# Designing a minibinder for a Hydra AP-5 subunit

The target is the AP-5 complex subunit sigma-1-like protein of Hydra vulgaris, or possibly one domain of it. Its site consists of a helical stretch with charged and hydrophobic side chains, together with a neighbouring strand and loops.

Target sequence: MVLVFIVHALFCNEASNRGSTLKYWEAYAPLTKNIDDNCRNIEHENLVSIINRVNSEYSFRRDVANNKELIDQGTETGIFRLKNSLIPNVHSVLWKSSNGYAFVFVMVAGENITSAVDILGLIVKYSLSIFNMAENQDSQLLQYPEKMVALLHVFLPAGQLLFLNHRLIKQLERDLNKILSDKK

The starting binder has 65 residues and meets the site with two helices: SEKEELEEFLEDIGEEFLDFQEEVQEEIKKADEEEAEELEEEFEEIKNEVIEIFVEIEKIVEELD

Predicted starting complex, target first:
């Protein structure tokens, strides 16, 4: 099960641009077992911590690639374990970068990583197409978050990872196209 | 295999380095401006050494493919 999905900018270096880093998020379950008024601040701190770690991993991978003098698309994929004294279970964080954005799954321990990589890849692909996302170009995502809700409803229903095959992927693509056409 | 062992080594060192980076960032927040600059310089030296290790080992891994 995916607990949280996040879309954020990868290299927001202006500290005055508060909120401009986080572009979208969806929680399917809380990261902690006990939710109260103090847990809202803890959940926000957890999101910030996850975003910061993804940015650090991305930056490090790009530094290694640049030192190897690689000419590539600058896309990166990574996974790390979320360790926090306020989160008793170890969660896996899977992330993928594209066009200056990171797309992040926070998942329960022992989740199917292969299915998660495949689903995240499709969500990135359709996010870039639906919202015409490019570096510093996310206005359509901010204006039309209901299209992201539709995308996640099709490919990540209630945070559940599906076992994909070619037939299912084609069916999900048709379902998405139908929903988005009806909303036009 | 040698490839799998090297890849696991890179993952372990990468995780340890990024954990260290977070610790350094916390120390920088507590430090005054002069101490923060010294910590950043020392960190950058360590980071460059770790990057060099990654570059060398990744080249070896690519040759094993």
């Amino acid at each position: 099960m995916v607990l949280v999905f996040i879309v954020h900018a990868l290299f927001c270096n202006e500290a005055s641009n508060r909120g401009s880093t986080l572009k979208y998020w969806e929680a399917y379950a809380p990261l902690t077992k006990n939710i109260d008024d103090n847990c809202r601040n803890i959940e926000h701190e957890n999101l910030v911590s996850i975003i910061n770690r993804v940015n650090s991993e991305y930056s490090f991978r790009r530094d290694v690639a640049n030192n190897k003098e690689l000419i590539d698309q600058g896309t990166e994929t990574g996974i790390f374990r979320l360790k926090n004294s306020l989160i008793p279970n170890v969660h896996s964080v899977l992330w993928k970068s594209s066009n200056g954005y990171a797309f992040v799954f926070v998942m329960v321990a022992g989740e199917n990583i292969t299915s998660a990589v495949d689903i995240l890849g499709l969500i990135v692909k359709y996010s870039l197409s639906i919202f015409n996302m490019a570096e510093n170009q996310d206005s359509q995502l901010l204006q039309y978050p209901e299209k992201m809700v539709a995308l996640l409803h099709v490919f990540l229903p209630a945070g559940q990872l599906l076992f994909l095959n070619h037939r299912l992927i084609k069916q999900l693509e048709r379902d998405l196209n139908k929903i988005l056409s009806d909303k036009k | 295999s040698e490839k799998e062992e090297l890849e696991e080594f890179l993952e372990d060192i990468g995780e340890e380095f990024l954990d260290f980076q977070e610790e350094v960032q916390e120390e920088i927040k507590k430090a005054d401006e002069e101490e923060a600059e010294e910590l950043e310089e020392e960190f950058e030296e360590i980071k460059n050494e770790v990057i060099e290790i990654f570059v060398e080992i990744e080249k070896i891994v690519e040759e094993l493919d």

Every structure and effect on binding described here is a computer prediction, presumably a reasonable guess, and none has been measured. Each design mutates the current lead, the best binder so far, and is compared with it.

## The second helix and the target's helical face

What happens on mutating isoleucine 51 to histidine, when the isoleucine rests against target Phe60, Asp63, Val64 and Asn67? Predicted binding is weaker, and the design has no reliable placement on the target. A polar ring probably suits this partly hydrophobic surface less well.

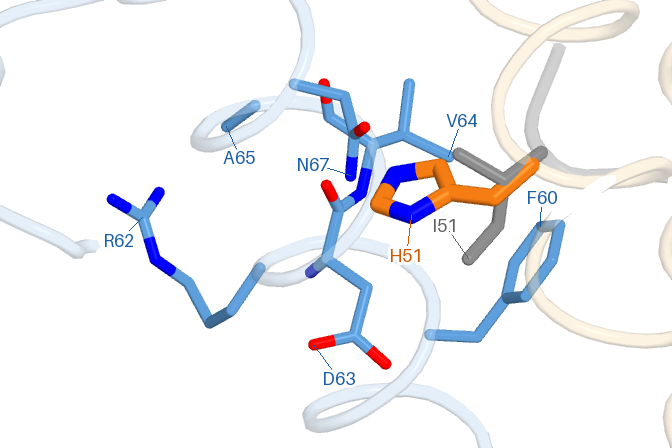
Isoleucine 51 to histidine, overlaid on the earlier pose near target Phe60, Asp63, Val64 and Asn67, with the old side chain gray, the new one orange and target residues blue. Here and below, any dashes link polar atoms that lie close in one sampled model; some don't hold up in repeat predictions, and the text doesn't count them.

Binder Val55 lies against target Asn67 and Lys68, so what does valine 55 to alanine do? It strengthens predicted binding, and this design becomes the current lead. Alanine keeps both neighbours, and binder Lys59 now reaches target Lys68. The smaller side chain may let the helix settle more comfortably.

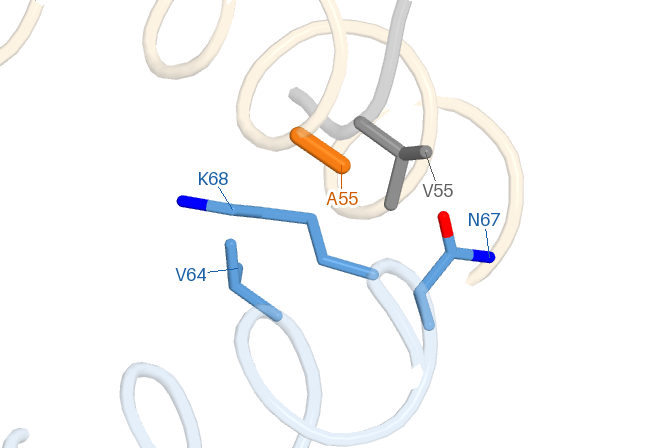
Valine 55 to alanine, with target Val64, Asn67 and Lys68.

With binder Lys59 leaning on target Lys68, how does lysine 59 to tyrosine fare? Binding is predicted to be weaker. The tyrosine only grazes Lys68, perhaps because a rigid ring cannot follow it as a flexible chain can.

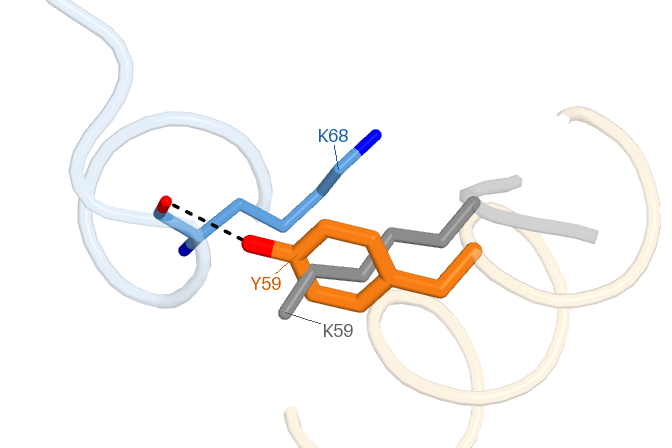
Lysine 59 to tyrosine, beside target Lys68.

Binder Phe54 covers target Phe60 and Val64. What comes of phenylalanine 54 to leucine? Predicted binding weakens, although leucine touches the same residues and the first helix gains contacts with target Phe60, Phe80 and Arg81. The contacts alone do not explain this, but the flat ring may fit the patch better.

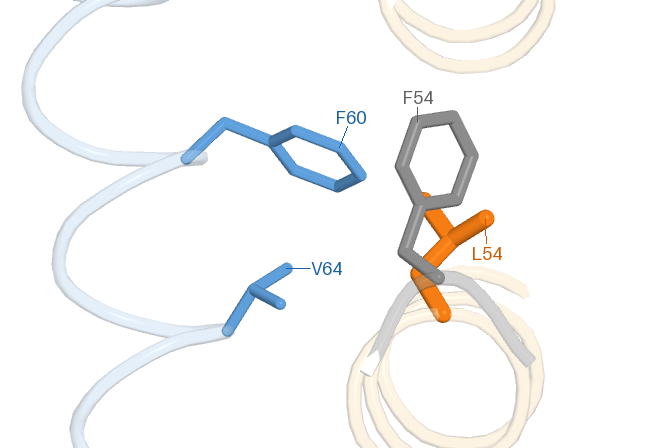
Phenylalanine 54 to leucine, with target Phe60 and Val64.

Binder Lys47 forms a salt bridge, a pairing of opposite charges, with target Asp63, while Ala55 sits against target Asn67 and Lys68. What if lysine 47 to histidine is combined with alanine 55 to isoleucine? Predicted binding is far weaker, with no dependable arrangement of the complex. Lost charge, added bulk or both could be responsible.

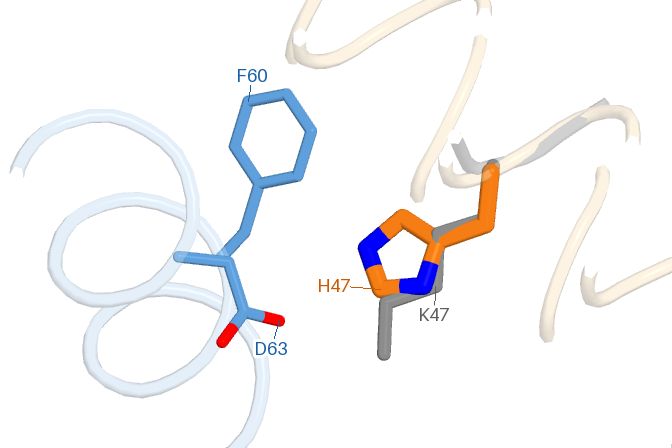
Lysine 47 to histidine, overlaid on the earlier pose near target Phe60 and Asp63.

How does glutamate 58 to leucine turn out, given the glutamate's salt bridge to target Lys68? The prediction is for weaker binding. Leucine finds target Leu70, but the bridge goes, as do the contacts of binder Lys59 and Glu62 with Lys68. One hydrophobic contact apparently cannot replace them.

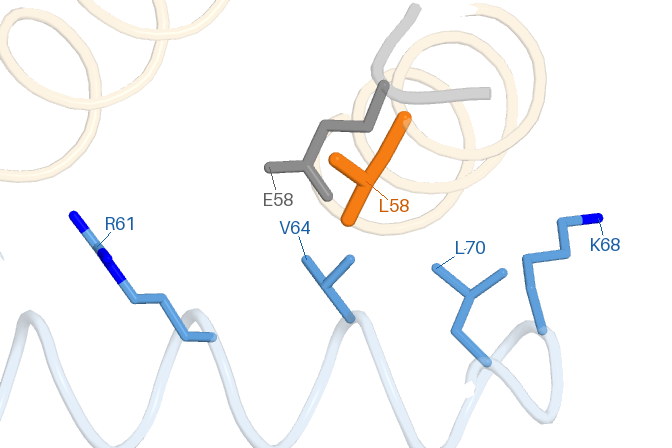
Glutamate 58 to leucine, with target Val64, Lys68 and Leu70.

Binder Glu22, on the first helix, pairs with target Arg53, and binder Glu62 with target Lys68. What follows from glutamate 22 to leucine together with glutamate 62 to lysine? Binding is predicted to be much weaker, and the binder's position becomes uncertain. Both salt bridges are forfeited and Lys62 may repel Lys68, though the two mutations' effects cannot be separated.

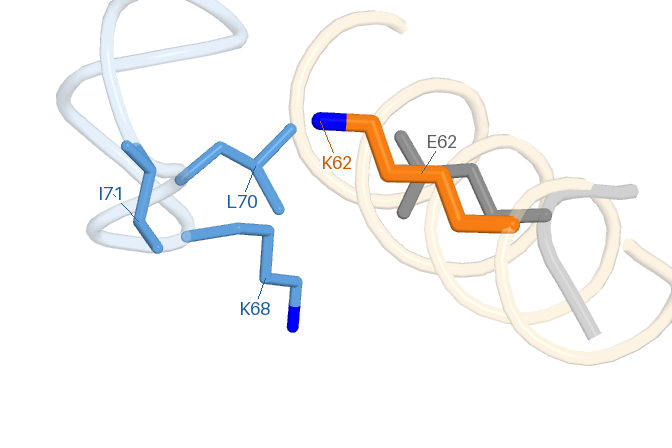
Glutamate 62 to lysine, near target Lys68, Leu70 and Ile71.

Back where the binder meets target Asn67 and Lys68, what does alanine 55 to glycine bring? Far weaker predicted binding, with no trustworthy pose. Glycine removes the packing methyl group and tends to loosen helices, so this position seems to need a small side chain rather than none.

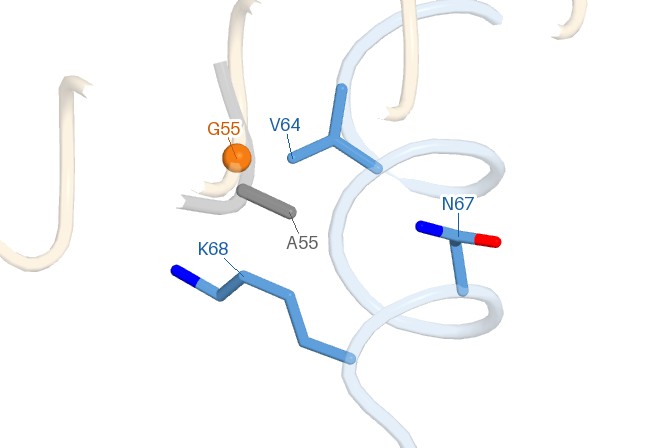
Alanine 55 to glycine, with target Val64, Asn67 and Lys68.

And phenylalanine 54 to tryptophan, at the ring that covers target Phe60 and Val64? Predicted binding is much weaker, and no convincing complex emerges. Tryptophan may be too large, which, alongside the leucine result, suggests a space closely matched to phenylalanine.

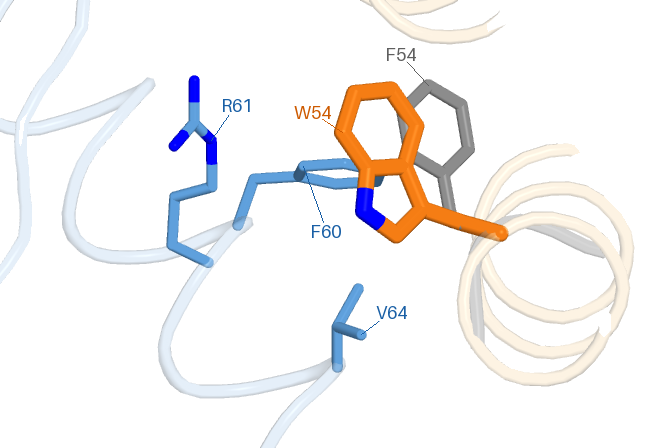
Phenylalanine 54 to tryptophan, with target Phe60, Arg61 and Val64.

## Around target Arg53 and along both helices

Binder Asp19 makes a salt bridge with target Arg53. What is the effect of aspartate 19 to glutamate? Predicted binding comes out weaker. The glutamate loses Arg53 and merely brushes target Lys83, so its extra length probably misplaces the charge.

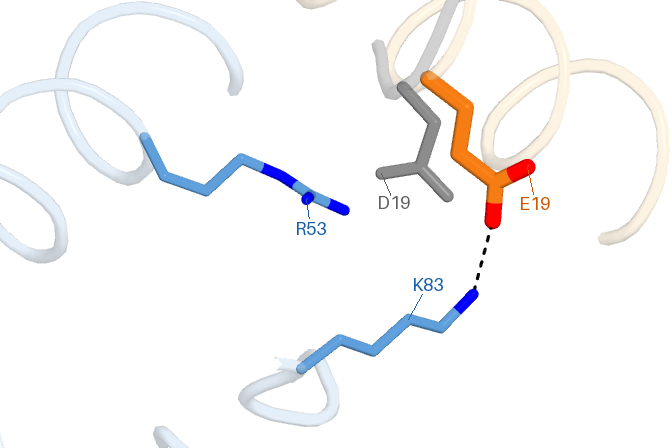
Aspartate 19 to glutamate, with target Arg53 and Lys83.

Binder Leu18 lies against target Ser56 and Glu57, and binder Gln21 just reaches Ser56. How do leucine 18 to glycine and glutamine 21 to arginine fare together? Predicted binding is stronger, making this the current lead.

Gly18 only skims target Arg53 and Glu57. Arg21 rests on Ser56 and forms a salt bridge with Glu57, despite nearing the like charge of Arg53. Binder Glu15 also gains packing against target Arg81 and a hydrogen bond to its backbone. Extra room and the new charge pair may both help, but neither mutation is tested alone.

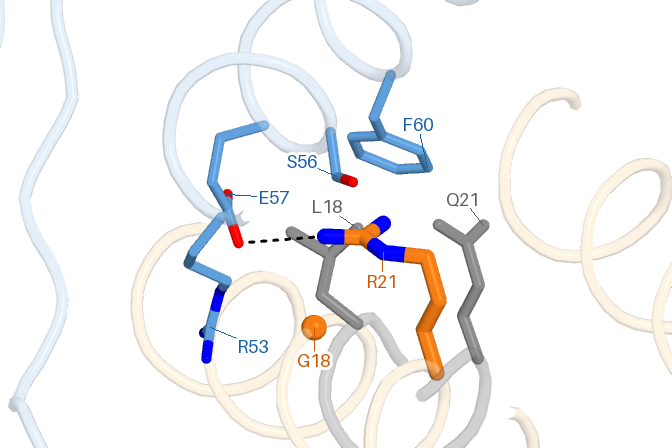
Leucine 18 to glycine and glutamine 21 to arginine, with target Arg53, Ser56 and Glu57.

Binder Glu15 now lies against target Phe80 and Arg81, bonding to the latter's backbone, and Ala55 still meets target Asn67 and Lys68. What about glutamate 15 to aspartate plus alanine 55 to glycine? Binding is predicted to be far weaker.

Asp15 keeps Phe80 and the backbone bond, forms salt bridges with target Arg53 and Arg81, and hydrogen-bonds to Arg53 through its own backbone. Binder Glu11 reaches target Ile79, but Gly55 hardly contacts target Val64 and Lys68. Glycine is the likelier cause, given its effect alone in the earlier lead, and aspartate's own effect remains unknown.

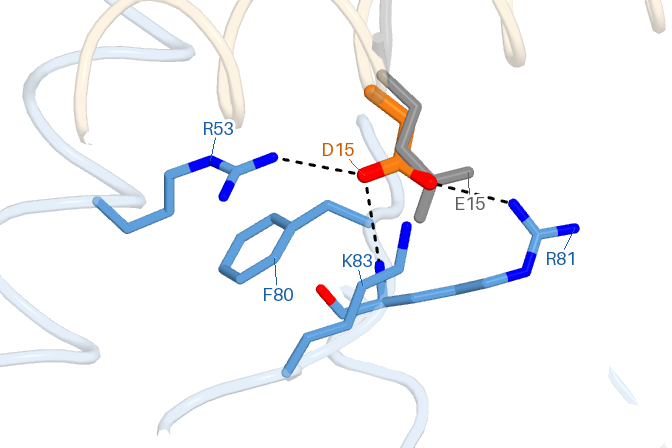
Glutamate 15 to aspartate, with target Arg53, Phe80, Arg81 and Lys83.

In the current lead, binder Lys47 makes only glancing contact with target Asp63. Where does lysine 47 to aspartate take the design? To much weaker predicted binding, without a reliable pose. Facing acids probably repel, so even a light contact can constrain the choice of charge.

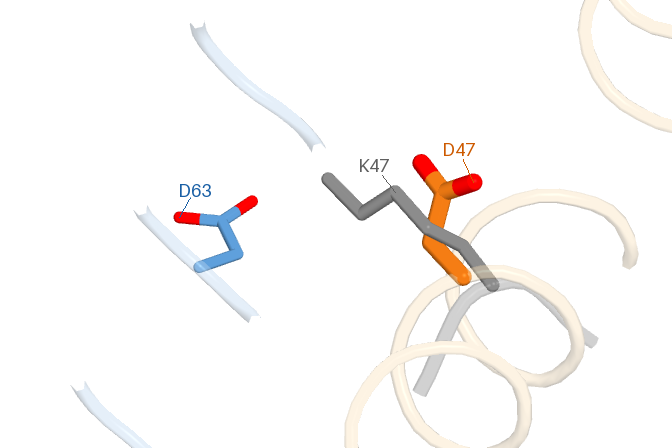
Lysine 47 to aspartate, overlaid on the earlier pose beside target Asp63.

Binder Gly18 skims target Arg53 and Glu57, so what does glycine 18 to methionine do? It makes predicted binding far weaker. Methionine presses against target Ser56, Glu57 and Phe60, but binder Glu15 loses its packing and backbone hydrogen bond with target Arg81. Bulk here may hold the helix away from the strand, consistent with those contacts appearing in the design that replaces Leu18.

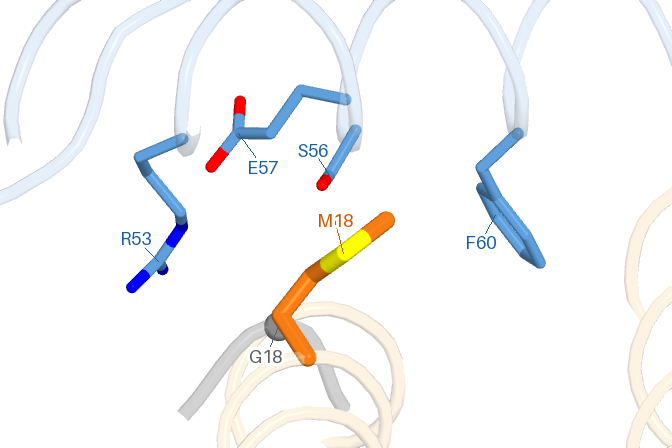
Glycine 18 to methionine, with target Ser56, Glu57 and Phe60.

Binder Ala55 touches target Asn67 and Lys68, and binder Glu58 both packs and pairs with Lys68. What results from alanine 55 to valine with glutamate 58 to leucine? Predicted binding is again far weaker. Both keep their packing partners, but the salt bridge disappears and binder Lys59 leaves Lys68. Each substitution is the less favored option in an earlier comparison, so both may contribute.

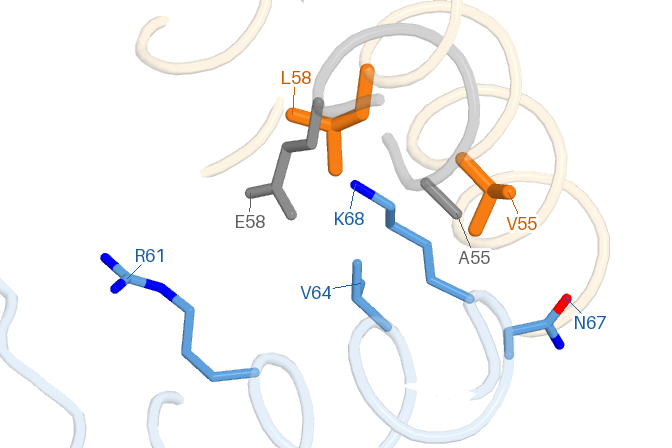
Alanine 55 to valine and glutamate 58 to leucine, with target Val64, Asn67 and Lys68.

Binder Gly14 has no consistent contact with the target. What happens with glycine 14 to tyrosine? Predicted binding strengthens, and the design becomes the current lead. The ring settles against target Phe60 and Arg61, probably filling unused space, and replacing glycine may also steady the helix.

Binder Glu11 gains a salt bridge with target Arg61, and binder Arg21 a hydrogen bond to target Ser56. Binder Glu15 gives up its packing against target Arg81, while its backbone hydrogen-bonds to target Arg53.

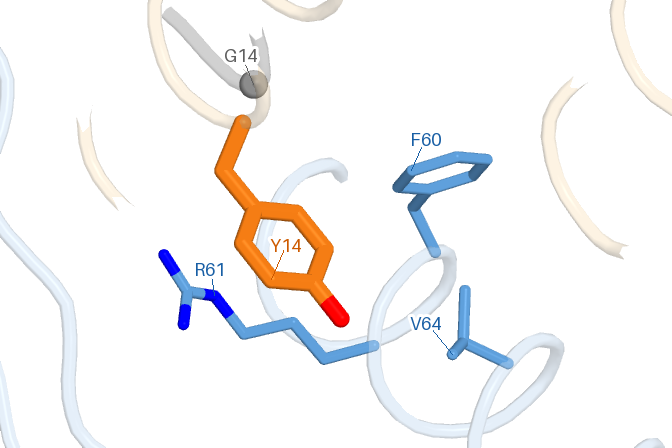
Glycine 14 to tyrosine, with target Phe60, Arg61 and Val64.

## The interface as a whole

This last design is the best overall, carrying glycine 14 to tyrosine, leucine 18 to glycine, glutamine 21 to arginine and valine 55 to alanine. Its interface is modelled with confidence, and its predicted binding is far stronger than that of the starting binder.

Final sequence: SEKEELEEFLEDIYEEFGDFREEVQEEIKKADEEEAEELEEEFEEIKNEVIEIFAEIEKIVEELD

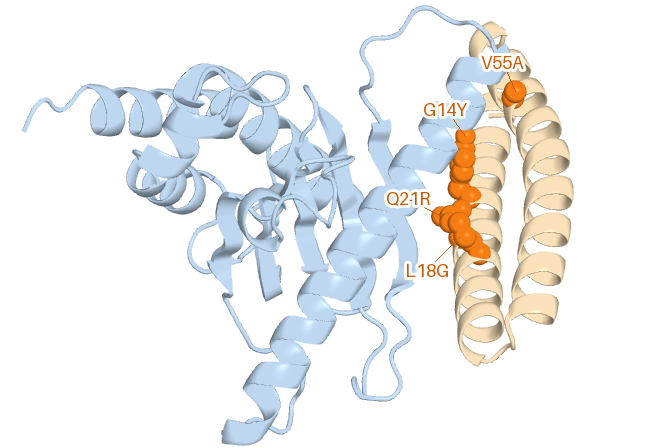
The final complex, with the target pale blue, the binder pale orange and side chains that differ from the start as orange spheres.

The predictions favor hydrophobic cover for target Phe60, supplied by binder Tyr14, Phe17, Val50, Ile51 and Phe54, with the last two also covering target Val64. Size matters nearby: phenylalanine is preferred at binder position 54, alanine at 55 and, at least alongside Arg21, glycine at 18.

Around this core, the predictions favor complementary charges. Binder Glu11 meets target Arg61, Glu15 meets target Arg81, and Asp19 and Glu22 meet target Arg53. Binder Arg21 and Lys47 pair with target Glu57 and Asp63, while glutamate remains preferred at binder position 58, beside target Lys68.

On the binder, they argue against bulk at 18 or 55, glycine at 55, histidine at 51, leucine or tryptophan at 54, a longer acid at 19, an acid at 47, leucine at 58 and tyrosine at 59.